The target is a STAS/SEC14 domain-containing protein from Nostocales, possibly just one domain of it. The site is mostly helical, with flanking loops, and mixes hydrophobic side chains with a cluster of acidic ones.

Target sequence: MYKVEAQVDTKQLLQAVEQMPQPDFETFVIQVLKLRAQRQVQSLSLSESELILKIKQSIPDDIQQQFNELIEKQRSMALTDAEHARLIQLTDQIEDLDAKRIEYLAQLAQLKQKSLVEVMQDLSIHPPACV

Starting nanobody: QVQLVETGGGLVQAGGSLRLSCAASGSTFTLMSMGWFRQAPGKEREFVATIRWRSGYTYYADSVKGRFTISRDNGKNMVYLQMHSLKPEDTAIYYCAAALRPAWTGDDEYDYWGQGTQVTVSS

Modelled complex:
């Protein structure tokens, strides 16, 4: 008995599955449903406490400091080309962290069956109000 | 340095529609949030809407949700406020604002401000 490792695309798999005798097909469907259930358990979103922790995390201090330094320099003088490129990179990093925070807020809202605004109020995460 | 210029204000009858535009110029590549605020005579300036520049995520004050839509055109450095079902209570000077941070409703979070455009809604 030879065992061969092969790369198979989805179309090839579906063609093979279509030719299965009905009992084998039903068994295969059950196995796929079990795999999906296992993946859903493994891909479950973060727990409420983990989501809250991630939502409350700040931008790393070194990123924030480098960004602030370049912004302050730009207000008083021209940036070099290298500094300009670095500022763009820092901006992208800050925006990526913010997008993840919004994604975590959306996951928490779904978990609690609330709107995003309700979740932000519950966590005392206001947009800073004018004091 | 960023400059913001609002356009599109005017007089409109209640129930009408209006579209405000905000053009950003200067060193705009680090802007992360743009927003609209408004100030009626004798009242404090209040938040209207904000949009994240890169992600496009939007947030609205409860008083305008469902009636106003904020949008942006990154290629033109433009932000818009589409206003529908206007009420006399919407009468105010509308200010465009921009932030170098992920900002929400606090006006102290916004670093640059336009001069404002008047919106007047007649009964």
């Amino acid at each position: 008995m030879y065992k061969v490792e092969a790369q198979v695309d989805t179309k090839q798999l579906l063609q093979a599955v279509e030719q299965m005798p009905q009992p084998d097909f039903e068994t295969f469907v059950i196995q796929v449903l079990k795999l999906r259930a296992q993946r859903q358990v493994q891909s479950l979103s973060l727990s409420e406490s983990e989501l809250i922790l991630k939502i409350k995390q700040s931008i790393p201090d070194d990123i924030q400091q480098q960004f602030n330094e370049l912004i302050e320099k730009q207000r008083s003088m021209a940036l070099t080309d290298a500094e300009h490129a670095r500022l763009i990179q820092l901006t992208d990093q800050i925006e990526d962290l913010d997008a993840k925070r919004i994604e975590y807020l959306a996951q928490l809202a779904q978990l609690k069956q609330k709107s995003l605004v309700e979740v932000m109020q519950d966590l005392s995460i206001h947009p800073p109000a004018c004091v | 340095q960023v400059q913001l210029v609002e356009t599109g204000g005017g007089l409109v009858q209640a129930g009408g529609s209006l579209r405000l535009s905000c053009a950003a110029s200067g060193s705009t590549f680090t802007l992360m949030s743009m927003g609209w605020f408004r100030q009626a005579p004798g009242k404090e300036r209040e938040f209207v809407a904000t949009i994240r520049w890169r992600s496009g995520y939007t947030y609205y004050a409860d008083s305008v949700k469902g009636r106003f839509t904020i949008s942006r055109d990154n290629g033109k450095n433009m932000v818009y406020l589409q206003m529908h079902s206007l009420k006399p209570e919407d009468t105010a000077i509308y200010y465009c604002a921009a932030a170098l941070r992920p900002a929400w409703t606090g006006d102290d979070e916004y670093d640059y401000w336009g001069q404002g455009t008047q919106v007047t809604v007649s009964s």

Numbering is sequential along each chain, with no antibody scheme. Every structure and outcome here is a computed prediction, and none has been measured.

## Design 1: L31D

What L31D does to predicted binding, relative to the start, is reduce it. L31 in CDR1 only grazes target E95, and the variant has no reliable pose. A carboxylate may be unwelcome beside that acidic residue.

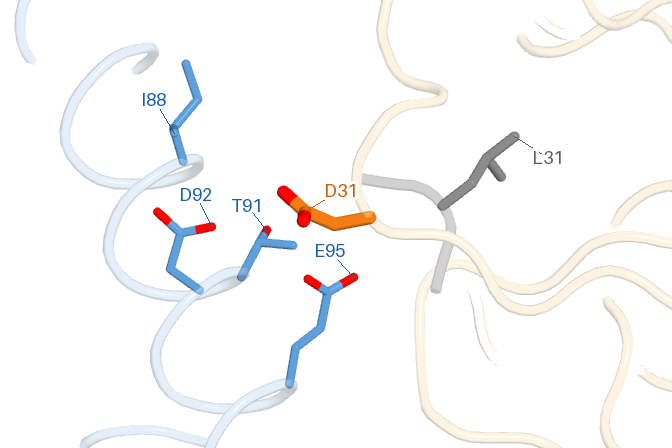
L31D laid onto the earlier pose, with the old side chain gray, the new one orange and target I88, T91, D92 and E95 blue. Only one of the repeated predictions is pictured each time, with dashes for its possible hydrogen bonds; the discussion ignores those that don't recur across predictions.

## Design 2: W104S

My guess from the model is that W104S weakens binding. W104 in CDR3 rests on target M120, and with serine the binder cannot be placed confidently. Serine probably offers too little nonpolar surface.

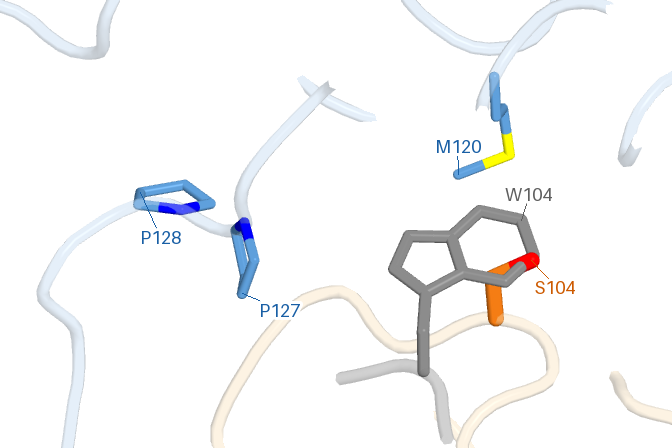
W104S with target M120, P127 and P128.

## Design 3: M32H/G106A

With M32H/G106A, the binder is expected to bind less avidly. M32 in CDR1 lies against target F67, T91, I94 and E95, while G106 in CDR3 brushes target P128 and A129. The new pose is uncertain. Histidine may suit that largely nonpolar patch poorly, though either swap could be responsible.

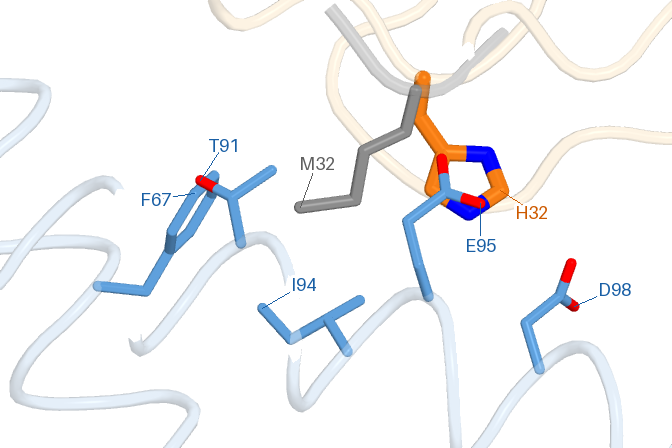
M32H with target F67, T91, I94, E95 and D98.

## Design 4: T30N/E109Y

The predicted affinity of T30N/E109Y comes out behind the running best. T30 in CDR1 touches target I71 and L87, whereas E109 in CDR3 has no steady partner. No dependable pose emerges. Losing threonine's methyl group is one possible cost.

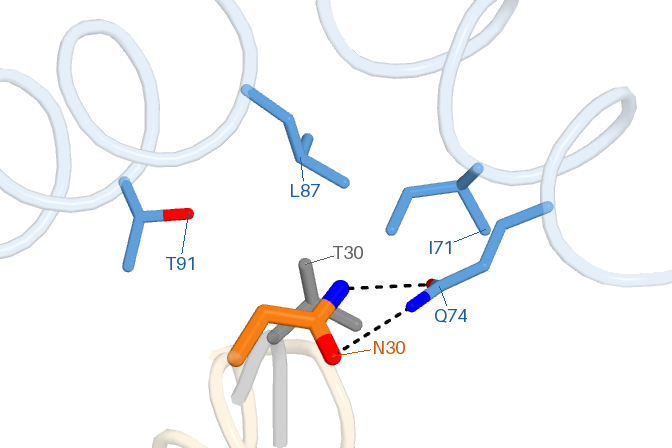
T30N with target I71, Q74, L87 and T91.

## Design 5: R52L/Y57W

Next is R52L/Y57W, and the predicted call is reduced binding. In CDR2, R52 forms a salt bridge with target D98, and Y57 covers target I102 and L116. The variant's placement is unresolved, but leucine cannot pair with a charge, and tryptophan may crowd the site.

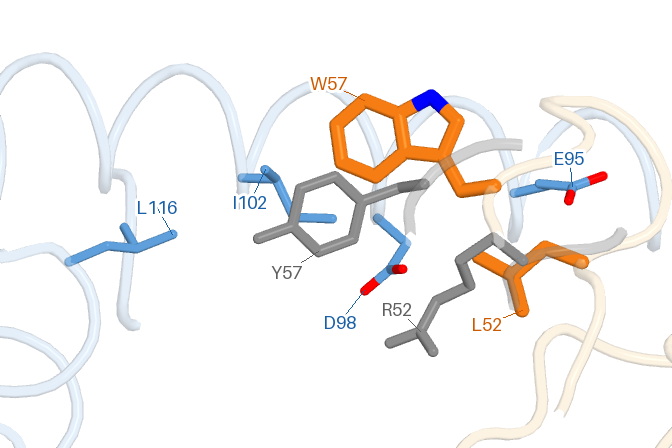
Y57W and R52L with target E95, D98, I102 and L116.

## Design 6: F29D/R52G

The F29D/R52G variant engages the modelled target less strongly than the running best, and without a trustworthy pose. F29 in CDR1 ordinarily sits on target H84, L87 and I88, a poor setting for aspartate. Glycine also removes the partner of target D98, so both swaps are suspects.

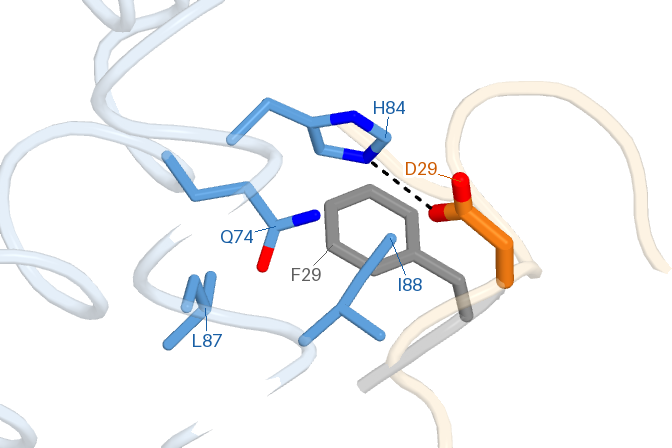
F29D with target Q74, H84, L87 and I88.

## Design 7: R54L/Y112F

What R54L/Y112F does to computed binding is lower it. R54 in CDR2 forms salt bridges with target D92, E95 and D96 and hydrogen-bonds to the D92 backbone. Y112 in CDR3 only skims target R75. The pose becomes uncertain, and the missing positive charge seems the likelier cause.

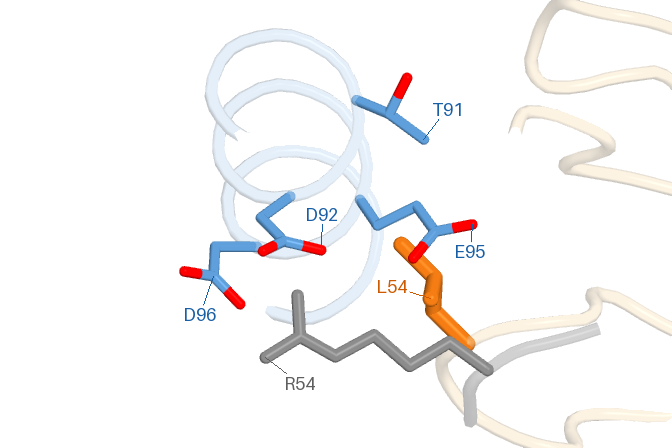
R54L laid onto the earlier pose, with target T91, D92, E95 and D96.

## Design 8: Y59R/Y112R

I expect from the model that Y59R/Y112R weakens binding. Y59 in CDR2 leans on target V117, and neither arginine can be placed reliably. One replaces a ring beside a hydrophobic residue, and the other may be repelled by target R75.

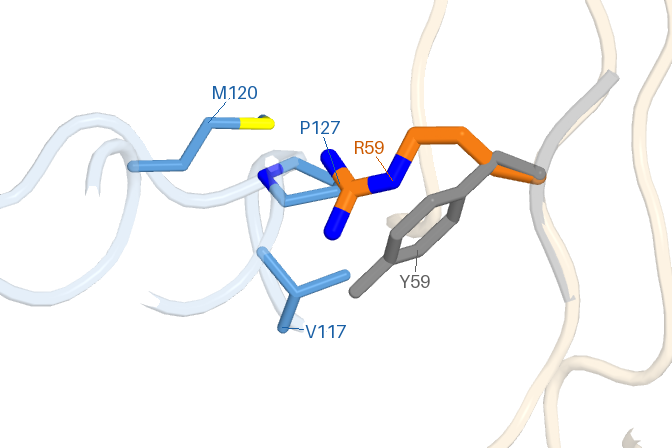
Y59R laid onto the earlier pose, with target V117, M120 and P127.

## Design 9: F29V/R101Y

With F29V/R101Y, the binder is predicted to bind more avidly. V29 keeps only target I88 of phenylalanine's partners. In CDR3, R101 has no stable contact, but Y101 packs against target F67, N68 and I71 and hydrogen-bonds to N68.

The pose shifts: E109 reaches target P127 and D111 pairs with target R75, while T30 leaves target I71 and R52 loses its packing against target D98. The new ring plausibly helps, though it is not tested alone. This becomes the running best.

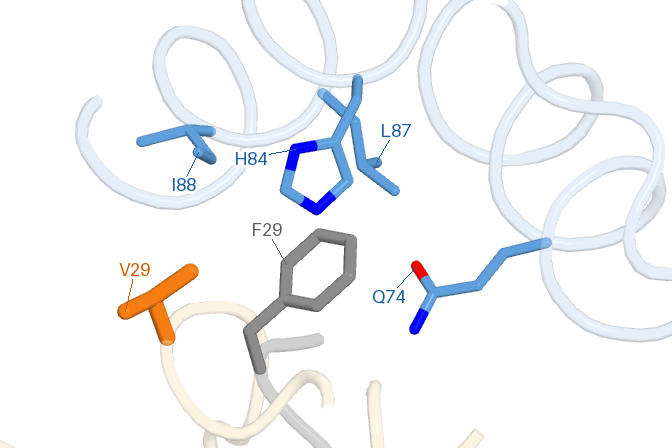
F29V with target Q74, H84, L87 and I88.

## Design 10: L100I/Y101R

The computed affinity of L100I/Y101R falls behind the running best, and the pose is unclear. L100 in CDR3 touches target I71, and isoleucine is a conservative replacement. I suspect the loss of the Y101 ring from target F67 and I71 matters more.

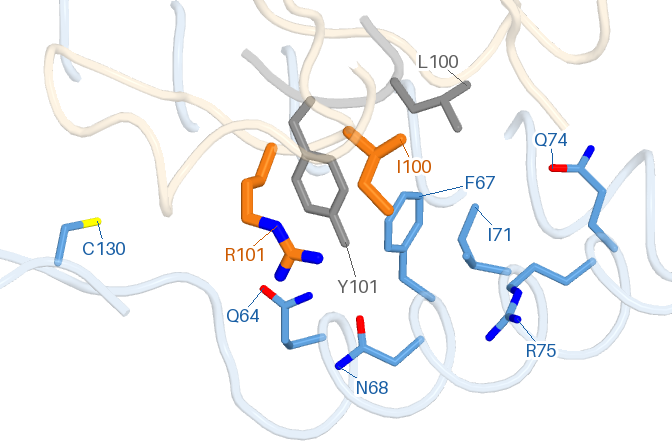
Y101R and L100I with target Q64, F67, N68, I71, Q74, R75 and C130.

## Design 11: R54K/L100V

For R54K/L100V, the predicted call is enhanced binding. K54 still lies along target E95, but its salt bridge goes to target D96 instead of D92 and E95. V100 retains target I71.

Y101 gives up target I71 and its hydrogen bond to N68, gaining I59 and a hydrogen bond to Q64. R52 packs against target D98 again. The smaller valine may let CDR3 settle differently. Both swaps carry forward.

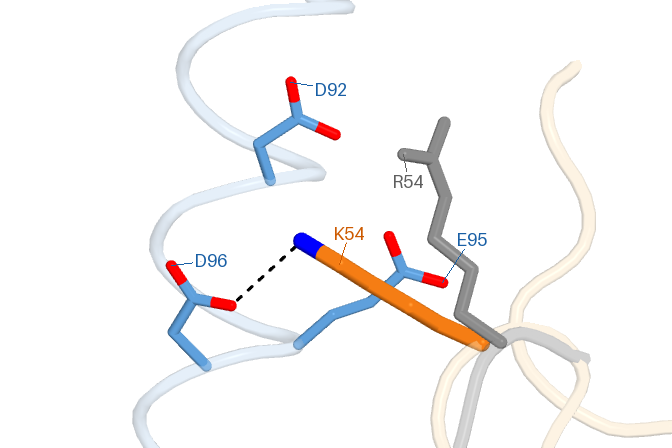
R54K with target D92, E95 and D96.

## Design 12: R52F/Y101K

The R52F/Y101K variant engages the modelled target far less strongly than the running best, with no credible pose. Phenylalanine cannot replace R52's salt bridge to target D98. Lysine probably fits poorly where Y101 contacts target I59, Q64, F67 and I94.

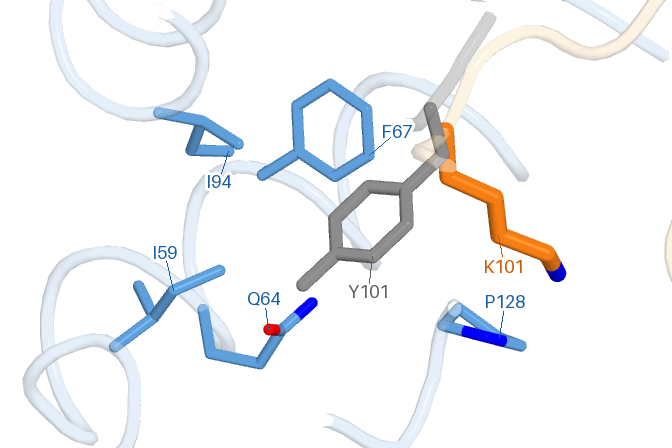
Y101K with target I59, Q64, F67, I94 and P128.

## Design 13: Y57Q/Y101S

What Y57Q/Y101S does to predicted binding is reduce it sharply. Y57 covers target I102, and Y101 fills the patch around target F67. The variant has no settled pose, perhaps because two polar side chains cannot supply the rings' packing.

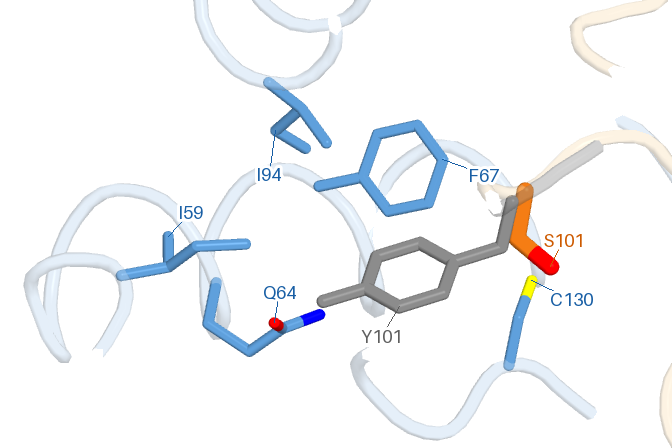
Y101S with target I59, Q64, F67, I94 and C130.

## Design 14: V100P/D111E

My reading of the model is that V100P/D111E leaves binding about unchanged. P100 keeps target I71, and E111 keeps the salt bridge to target R75 while adding packing there. That gain may be offset as R52 loses packing on target D98 and Y101 loses target I59 and its Q64 hydrogen bond. Neither swap is kept.

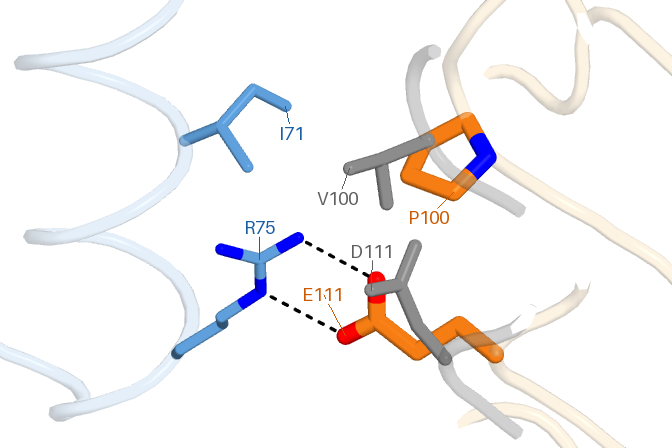
V100P and D111E with target I71 and R75.

## Design 15: T28R/T105G

With T28R/T105G, the binder is expected to bind more avidly. T28 in CDR1 hardly reaches target Q74 and H84. R28 forms a salt bridge with target D81, hydrogen-bonds to the T80 backbone, and meets H84 through packing and a backbone hydrogen bond.

In CDR3, T105 has no steady partner by now, G105 just brushes target A129, and the pose shifts. Arginine's reach and charge look like the main gain, though glycine may contribute. Both carry forward.

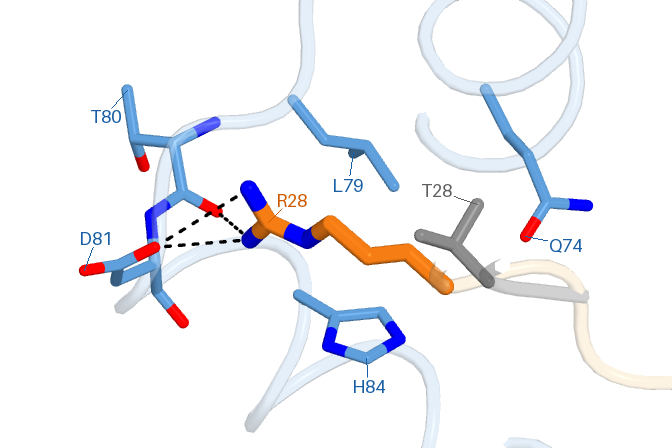
T28R with target Q74, L79, T80, D81 and H84.

## Design 16: W104R/E109H

The predicted affinity of W104R/E109H comes out far behind the running best. W104 now spans target I102, L116, M120, H126 and P128, while E109 only grazes H126. No reliable pose remains. As with serine earlier, this largely hydrophobic surface seems to miss the tryptophan.

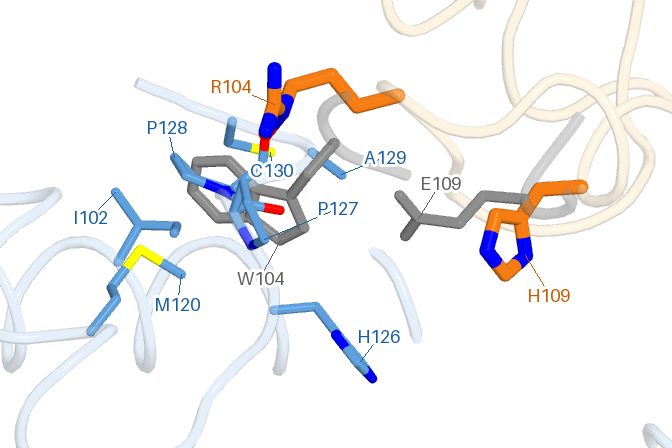
W104R and E109H with target I102, M120, H126, P127, P128, A129 and C130.

## Design 17: S27Y

For S27Y, the predicted call is enhanced binding. S27 in CDR1 has no lasting contact. Y27 lies against target Q74, M77 and L79, with a hydrogen bond to the L79 backbone and another from its own backbone to Q74.

R28 gains target L79, T30 gains target L87, and K54 adds a backbone hydrogen bond to target E95. R28 loses its hydrogen bond to target H84, and V29 leaves target Q74. This single swap earns the credit, probably by covering an unused loop surface, and joins the running best.

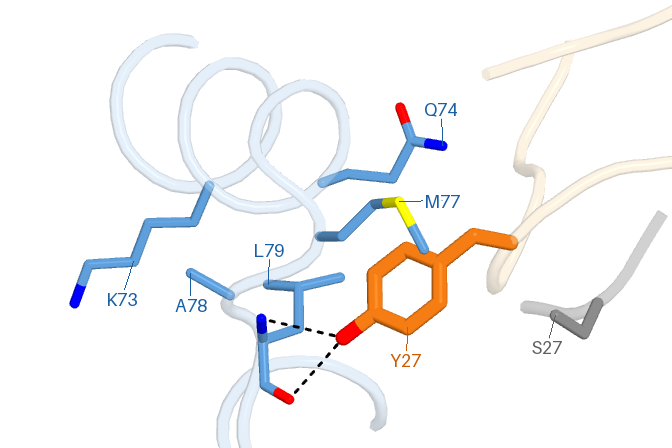
S27Y with target K73, Q74, M77, A78 and L79.

## Design 18: L31M/P102K

The L31M/P102K variant engages the modelled target far less strongly than the running best. M31 stays marginal, near target T91 and E95. P102 in CDR3 sits against target I94 and D98, but K102 finds no steady partner despite the nearby acid.

The pose shifts. Framework F47 meets target P127, and W104 trades target L116 for target D98 and R101. Y101 loses target I94, and K54 loses its backbone hydrogen bond to target E95. Proline may be holding CDR3 in shape. Neither swap is kept.

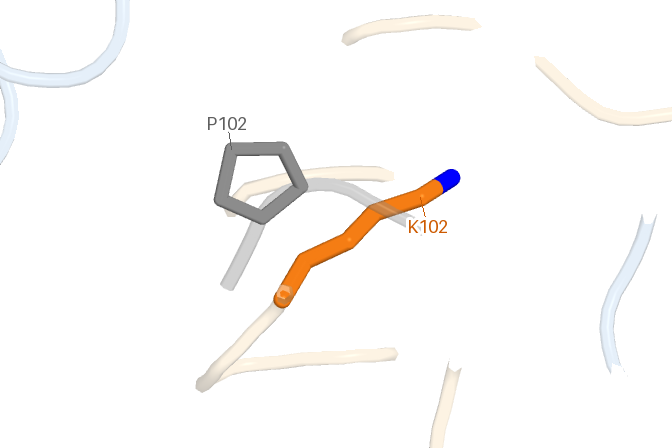
P102K, with the old binder laid onto the new pose and no target residue close enough to draw.

## The overall best

Design 17 is the best, with a confidently modelled interface and predicted binding far above the start. It carries S27Y/T28R/F29V/R54K/L100V/R101Y/T105G.

Final sequence: QVQLVETGGGLVQAGGSLRLSCAASGYRVTLMSMGWFRQAPGKEREFVATIRWKSGYTYYADSVKGRFTISRDNGKNMVYLQMHSLKPEDTAIYYCAAAVYPAWGGDDEYDYWGQGTQVTVSS

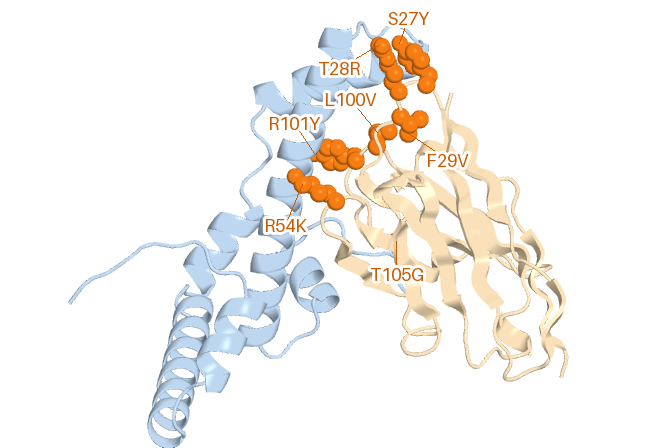
The final complex, with the target pale blue, the binder pale orange and side chains that differ from the start as orange spheres.

## What this target wants

The predictions favor aromatic side chains on the target's nonpolar patches: binder Y27 at M77 and L79, Y101 around F67, and W104 across I102, L116 and M120. Binder M32, Y57, Y59 and P102 add packing. Position 100 accepts compact valine or proline against target I71.

They also favor complementary charges: binder R28 with target D81, R52 with D98, K54 with D92 and D96, and an acid at binder 111 with target R75.

They disfavor stripping the positive charge from binder 52 or 54, placing an acid at 31, or putting small polar or charged residues at 101, 102 or 104. Most swaps come in pairs, so the evidence for individual positions is firmest at 27, 31 and 104.